Scientist: A phenylalanine stands out on a loop of our target, ribose-5-phosphate isomerase B, between a strand and a helix rich in charged residues. The binder is an antibody Fv.

The target sequence is: MIFIGCDHGGYELKMEIYNYVKGEMRLDITDMGCFSKDSVDYPDIAEVVAKSVLEKNGVGILICGTGVGISIAANKINGVRCALCSEEYSARMTRKHNDANILALGGRTTGVELAKSIVNTFLTTGFEGGRHQKRVDKISSLEKNSSL

The starting antibody is: VH: QVQLVESGGGVVRPGRSLRLSCAASGFTFSDYEMNWVRQAPGKGLEWVAYINVRGNNKYYRDSVKGRFTISRDDSKNTLYLQMNSLRTEDTAVYYCARVWGPTYSDEPVMVSLGVWGLGTTVTVSS VL: DIVMTQSPLSLSVTPGEPASISCRSSQSVESKKGINYLDWYLQKPGHSPQLLIYLNWVRFSGVPDRFSGSGSGTEYTLKISRVEAEDVGVYYCMQNREFPLTFGQGTKLEIK

Predicted structure:
């Protein structure tokens, strides 16, 4: 199950990506908002998408102006591994090595065709496991120690 | 602008049938799960039926199962409720309701009723 | 079926004062991942219902920040920090954890 969300800065790119994943990739996808160009708080969208991803053991796509802020917000939620990617290689490696479950994109910094390529790579690349699992487990341990 | 307009309500005797329609505009109808909700005179809200985006997954409240059928025609942007074997307790205003966000899934994801129609009145009396 | 019970069923509030409406479910509407499948709706006199809050805490588009939802498990609360004349109507909670979707009985809010 794929969940997509954005703030107002990512609205136009979110619509392009939603239609691409639905129409060309023919994958199940749900749009969690926002639904207009009106200003919204990106941490609220990040939380809704992140919790839905965790609930359904799914994959998320988050878009704001640069992708930076929404990725920071998503990563505060335990169990989320959100990766901001600006090119295909990062999308492939974060899937293979980091088991990222949420992709972040910048709506003002990423062209539509590049964004589609990043999304396709992220959604079609598997986690390699093995020694990479140990490092993912260490990332998870940092969440348990967040009270410092 | 997003709009839902119900029609097909009326006054009928018990045991008769009615078909409600809900005309949708201002959004891509085929991307949204749809519901019917009713409200008896002076009473609270009561969910009636749900249909997914593909039209292949439907749920009903127990009191209408076997009598009511929800359906959709995406080519006409229209939701339907076929109501057979009507009873006096079916007397209500019937609202068409759209889920708040688009989805492309067979299974319900989150059924929050973000857009409501104006309602159409069904009166079942002898 | 999950039964939703609201209290109070009727509420009179002086303008500018806070209001609180409770909703209790017969079983948990909270998932193991902490998602609260609980919505709040307002029906103003003579109008169709409108969504106020979904997922217990997320305000729907155009809803003022004086409205807030809180709670978990089986107990939920809608709060209005400062009631205004336009807030008059009937408030409903609804669970959407499972079918059938079920509403509470409604709480009528009036101005003193």
């Amino acid at each position: 199950m794929i969940f997509i969300g954005c703030d107002h800065g990512g609205y136009e790119l979110k619509m392009e990506i939603y239609n691409y994943v639905k129409g060309e990739m023919r994958l199940d996808i749900t749009d969690m908002g926002c639904f207009s160009k009106d200003s919204v708080d990106y941490p609220d969208i990040a939380e809704v998408v992140a919790k839905s991803v965790l609930e359904k053991n799914g994959v998320g796509i988050l878009i704001c102006g640069t992708g930076v802020g929404i990725s920071i917000a998503a990563n505060k939620i335990n169990g989320v591994r959100c990766a901001l990617c600006s090119e295909e290689y990062s999308a492939r490696m974060t899937r293979k090595h980091n088991d990222a479950n949420i992709l972040a994109l910048g709506g003002r910094t990423t062209g539509v065709e590049l964004a589609k390529s990043i999304v396709n790579t992220f959604l079609t690349t598997g986690f390699e496991g093995g020694r990479h699992q140990k490092r993912v487990d260490k990332i998870s341990s940092l969440e348990k120690n967040s009270s410092l | 602008q997003v709009q839902l307009v119900e029609s097909g309500g009326g006054v009928v005797r018990p045991g008769r049938s009615l078909r409600l329609s809900c005309a949708a505009s201002g959004f891509t109808f085929s991307d949204y799960e749809m519901n019917w909700v009713r409200q008896a005179p002076g009473k609270g809200l009561e969910w009636v039926a749900y249909i997914n985006v593909r039209g292949n997954n439907k749920y009903y409240r127990d009191s209408v199962k076997g009598r009511f059928t929800i359906s959709r025609d995406d080519s006409k942007n229209t939701l339907y409720l076929q109501m057979n074997s009507l009873r006096t307790e079916d007397t209500a205003v019937y609202y068409c309701a759209r889920v708040w966000g688009p989805t492309y899934s067979d299974e319900p994801v989150m059924v929050s009723l973000g857009v409501w129609g104006l309602g159409t009145t069904v009166t079942v009396s002898s | 079926d999950i039964v939703m019970t609201q209290s109070p069923l009727s509420l009179s509030v002086t303008p500018g004062e806070p209001a609180s409406i409770s909703c209790r479910s017969s079983q948990s509407v909270e998932s193991k991942k902490g998602i609260n499948y609980l919505d709040w709706y307002l029906q103003k006199p003579g109008h169709s219902p409108q969504l106020l809050i979904y997922l217990n805490w997320v305000r729907f588009s155009g809803v003022p920040d004086r409205f807030s939802g809180s709670g978990s498990g089986t107990e939920y609360t809608l709060k209005i920090s400062r009631v205004e004349a336009e807030d008059v109507g009937v408030y409903y909670c609804m669970q959407n954890r499972e079918f059938p979707l079920t509403f509470g009985q409604g709480t009528k809010l009036e101005i003193k």

Colleague: That is target F35. Heavy CDR-H3 touches it and runs along the strand from I29 to D31, while light CDR-L1 and CDR-L2 cover the helix from D44 to E55. All structures and binding outcomes here come from computation, not measurement. Numbering is sequential along each chain, and residues without "heavy" or "light" are the target's. Each mutant is compared with the template, the best design so far.

Scientist: What does heavy Y104S + heavy M110F do in CDR-H3?

Colleague: It is predicted to bind far better and becomes the template. Serine keeps tyrosine's K22 contact and main-chain pairing with I29, and adds hydrogen bonds to the L27 and I29 backbones. Phenylalanine rests against M32 and S52, which methionine only grazed. Either mutation could account for the gain, which comes despite losing the salt bridge from heavy R54 to D28.

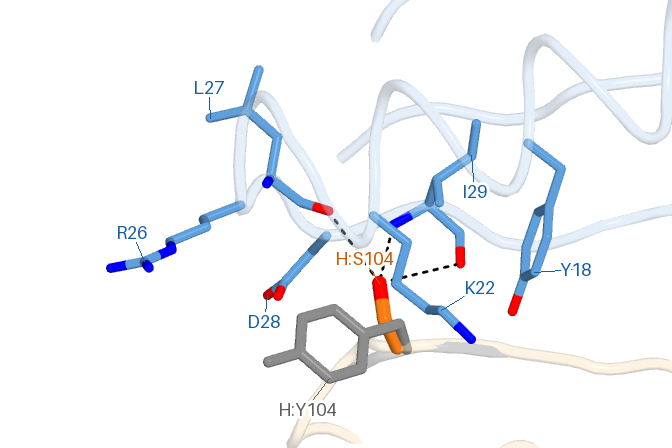
Heavy Y104S near target K22, L27 and I29, with the old side chain gray, the new one orange and target residues blue. Each close-up shows one of several predicted models, with close polar atoms joined by dashes; the description keeps to bonds found in a majority of the models.

Scientist: And heavy P102V + light I35G?

Colleague: That mutant scores far below the template. Proline lay against Y18, D31 and F35, and isoleucine against K51 and E55. The mutant cannot be placed reliably, so its contacts are unknown. Losing proline's rigidity, isoleucine's bulk or both may be responsible.

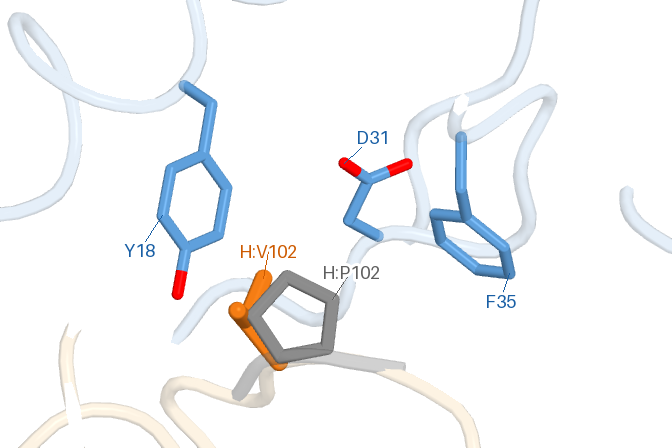
Heavy P102V laid onto the template's pose, beside target Y18, D31 and F35.

Scientist: What about heavy V109L?

Colleague: Predicted binding is about the same, so valine stays. Valine touches M1 and F3, whereas leucine touches F3 and K56. Either hydrophobic side chain seems able to cover the F3 ring.

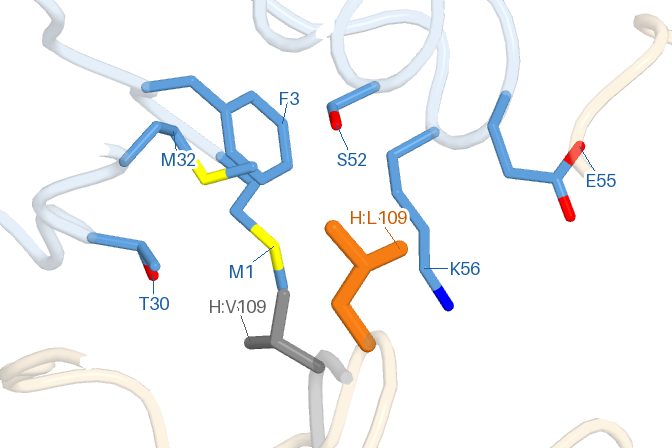
Heavy V109L among target M1, F3 and K56.

Scientist: How does light S31T + light R97P fare?

Colleague: The pair is expected to hurt and is left behind. Threonine keeps serine's hydrogen bond to E55 and adds packing there. Light position 97, in CDR-L3, has no steady target contact either way. Elsewhere, some contacts form, but heavy F110 leaves S52 and light Y37 stops leaning on E55. Proline might reshape its loop, though the contacts give no clear cause.

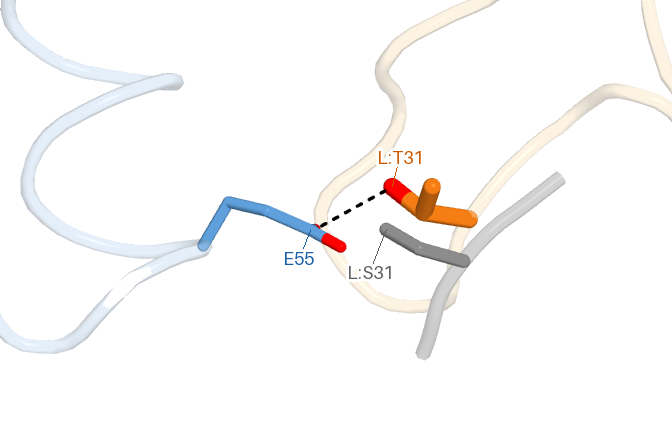
Light S31T beside target E55.

Scientist: Back in CDR-H3, what of heavy S104G + heavy S105D?

Colleague: It is predicted to bind far worse, with no trustworthy bound arrangement. Glycine removes the hydroxyl that bonded to the L27 and I29 backbones, and aspartate puts a negative charge where serine touched D28. A looser loop and charge repulsion are both plausible, but this mutant cannot separate them.

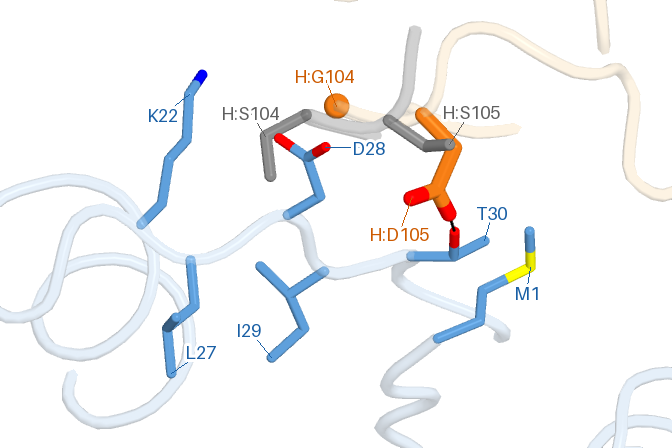
Heavy S104G + heavy S105D near target K22, L27, D28 and I29.

Scientist: What happens with heavy W100P?

Colleague: It scores above the template and is carried forward. Tryptophan spread over D31, M32 and F35, while proline touches just F35. Other contacts shift both ways: heavy V109 gains T30 and M32 but leaves M1, and light I35 reaches S52 as heavy F110 leaves it. Proline restricts the backbone, so it may favor a loop shape that suits this surface.

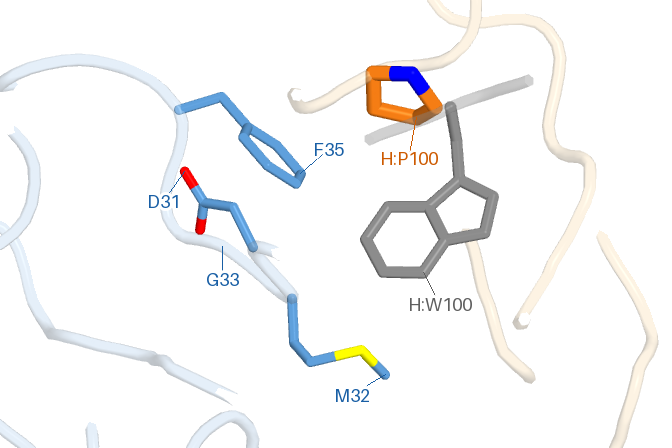
Heavy W100P beside target D31, M32 and F35.

Scientist: And heavy S105E?

Colleague: It scores level with the template, which keeps serine. Serine only brushes the target here. Glutamate reaches M1 and D28 but brings its charge close to that aspartate, so added contact and repulsion may cancel.

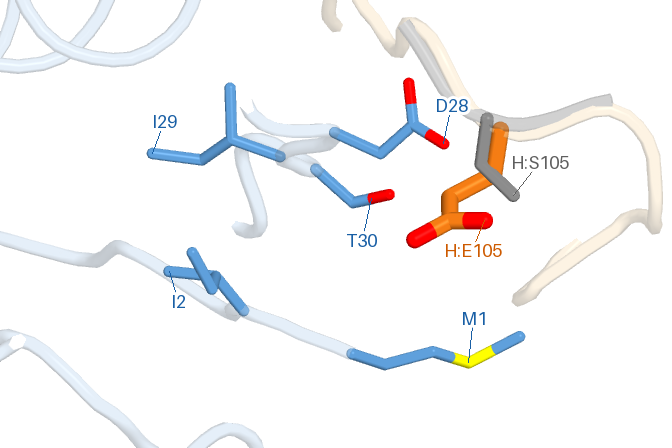
Heavy S105E near target M1 and D28.

Scientist: How about heavy P100W + light I35L?

Colleague: This mutant is predicted to bind worse. Tryptophan regains D31 and M32, while leucine holds K51 and E55 but misses S52. Light Y54, in the framework, loses its hydrogen bond to the M32 backbone and its F35 contact. The earlier comparison at heavy position 100 suggests tryptophan contributes; leucine's share is unknown.

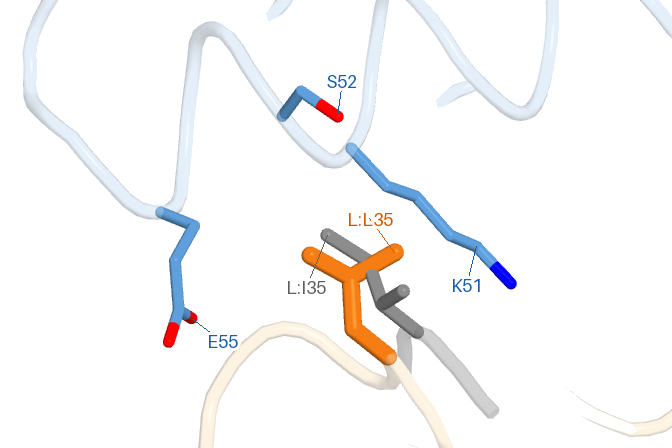
Light I35L against target K51, S52 and E55.

Scientist: In CDR-L2, what does light W57K do?

Colleague: It is expected to help, and it joins the template. Tryptophan lay across D44, E47 and V48. Lysine gives up V48, still touches both acids and forms a salt bridge with E47. A positive charge probably suits this acidic stretch of helix better than a neutral ring.

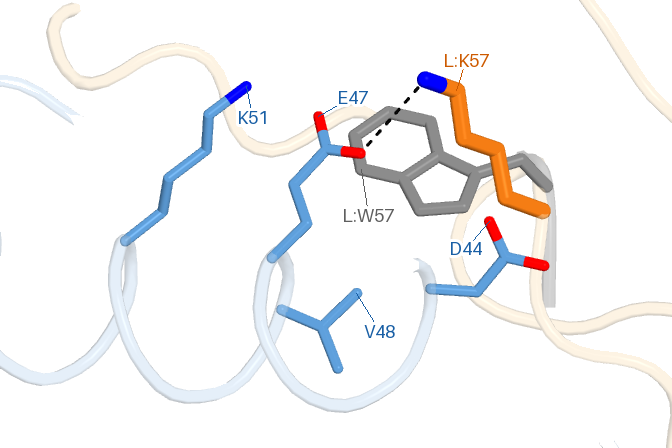
Light W57K beside target D44, E47 and V48.

Scientist: And heavy D31E, in CDR-H1?

Colleague: No real change is predicted, so aspartate remains. Both acids form a salt bridge with target K22. The longer glutamate also lies against that lysine, apparently adding little to the charge pairing.

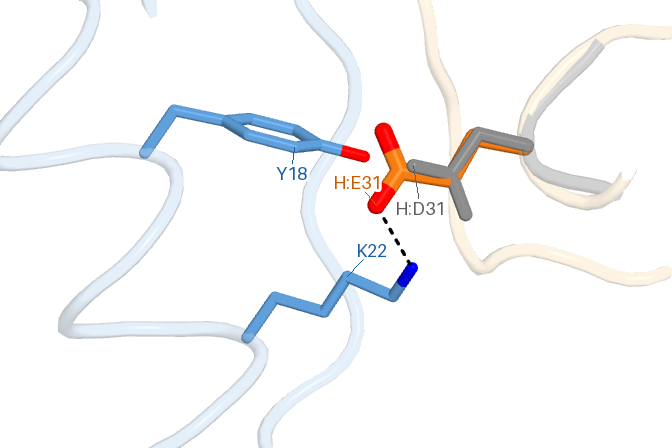
Heavy D31E near target Y18 and K22.

Scientist: What comes of heavy P102W + heavy S104Y?

Colleague: It is expected to hurt greatly. Main-chain pairing with target D31 and I29 survives, but tryptophan lies against M15, Y18 and N19, where proline touched Y18 and D31. Tyrosine lacks serine's side-chain bond to I29. Between them, heavy T103 loses its hydrogen bonds to Y18 and T30. One or both large rings may push this segment out of position.

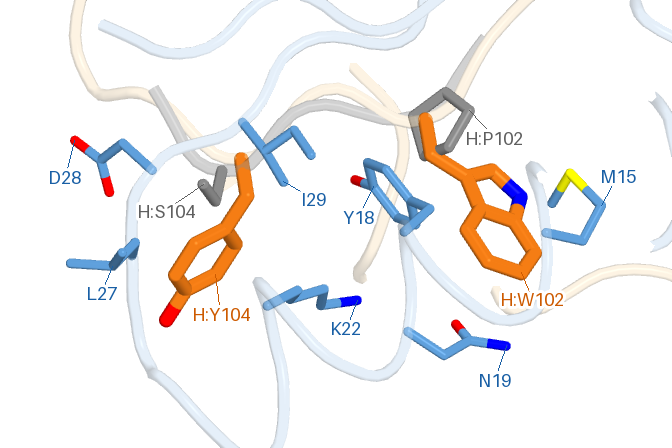
Heavy P102W + heavy S104Y among target M15, Y18, N19, K22 and I29.

Scientist: What about heavy F110Y?

Colleague: The two are predicted to bind about equally, and phenylalanine stays. Both rings sit on M32. The new hydroxyl bonds to the target D31 backbone, but light Y37 loses its hydrogen bond to E55, perhaps offsetting that.

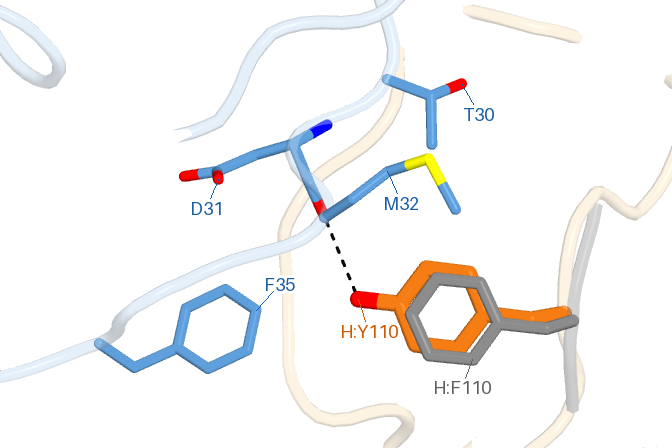
Heavy F110Y beside target D31 and M32.

Scientist: And light K33F, in CDR-L1?

Colleague: It is expected neither to help nor to hurt, so lysine is retained. Both side chains lie along L54 and E55. That suggests lysine serves here through its hydrocarbon stem more than its charge.

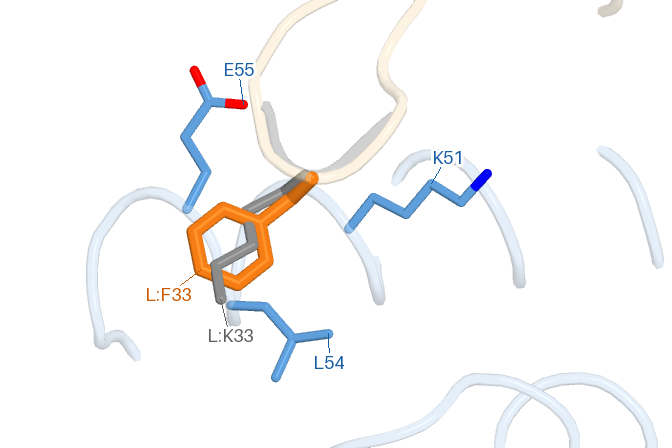
Light K33F near target K51, L54 and E55.

Scientist: How does light V58L compare?

Colleague: It scores about even and is not adopted. Leucine adds I45 to valine's contacts with D44 and V48. Meanwhile light L55 leaves V48 and light G34 loses its backbone hydrogen bond to K51, so the extra bulk seems merely to redistribute contact.

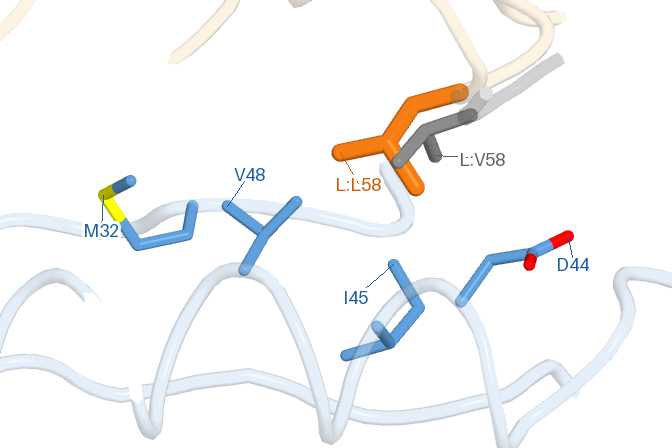
Light V58L against target D44, I45 and V48.

Scientist: What of heavy V109H + light R59N?

Colleague: Predicted binding hardly moves, and the template stands. Histidine keeps F3, trades T30 for M32 and hydrogen-bonds to S52. Asparagine only skims V40, giving up arginine's salt bridge with D41 and its bond to the S39 backbone. A gain may balance a loss, or both may be minor.

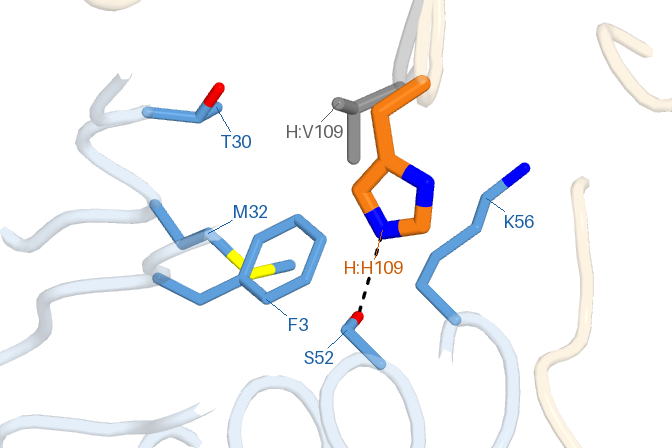
Heavy V109H among target F3, T30, M32 and S52.

Scientist: And light G34D + light K57R?

Colleague: This mutant scores alongside the template, so neither mutation is kept. Aspartate preserves glycine's backbone hydrogen bond to K51 and adds packing against it. Arginine loses lysine's D44 contact but maintains the E47 salt bridge, consistent with positive charge being what counts there.

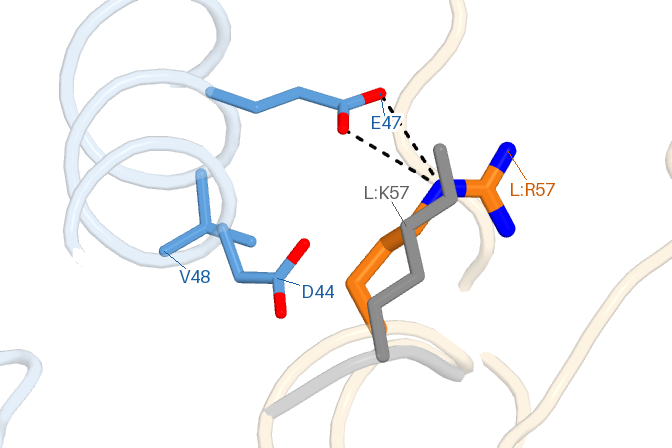
Light K57R beside target D44, E47 and V48.

Scientist: Which design ranks highest overall?

Colleague: The one carrying heavy W100P + heavy Y104S + heavy M110F + light W57K, which is predicted to bind far better than the start.

Its sequence is: VH: QVQLVESGGGVVRPGRSLRLSCAASGFTFSDYEMNWVRQAPGKGLEWVAYINVRGNNKYYRDSVKGRFTISRDDSKNTLYLQMNSLRTEDTAVYYCARVPGPTSSDEPVFVSLGVWGLGTTVTVSS VL: DIVMTQSPLSLSVTPGEPASISCRSSQSVESKKGINYLDWYLQKPGHSPQLLIYLNKVRFSGVPDRFSGSGSGTEYTLKISRVEAEDVGVYYCMQNREFPLTFGQGTKLEIK

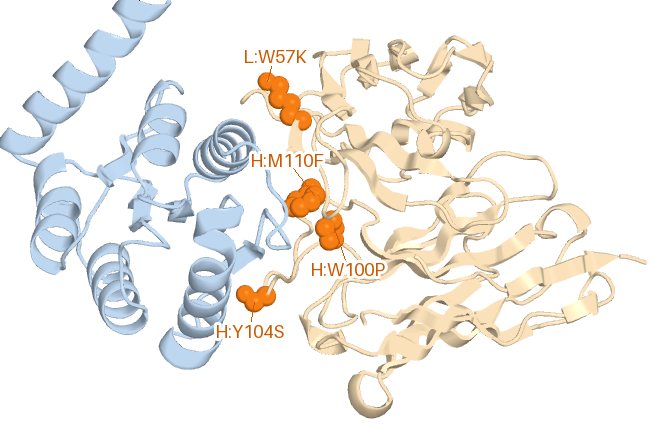
The whole final complex, target pale blue and binder pale orange, with side chains that differ from the start as orange spheres.

Scientist: So what does this target want from a binder?

Colleague: Along the strand, the predictions favor a compact CDR-H3 segment. Heavy P102 and heavy S104 pair with the target backbone, and heavy T103 hydrogen-bonds to T30. They favor proline over tryptophan at heavy position 100, beside F35. Either phenylalanine or tyrosine at heavy 110 covers M32, and either acid at heavy 31 pairs with K22.

On the helix, they favor lysine or arginine at light 57, facing E47. The best design also keeps light I35 against K51, S52 and E55, with hydroxyls from light S31 and light Y37 bonding to E55. Heavy 109 and light 33 tolerate some variety, but extra contact alone often brings no predicted gain.

The main thing to avoid is disturbing heavy 102 and heavy 104: every large predicted loss changes at least one of them, though always within a pair of mutations. The predictions also advise against light S31T + light R97P.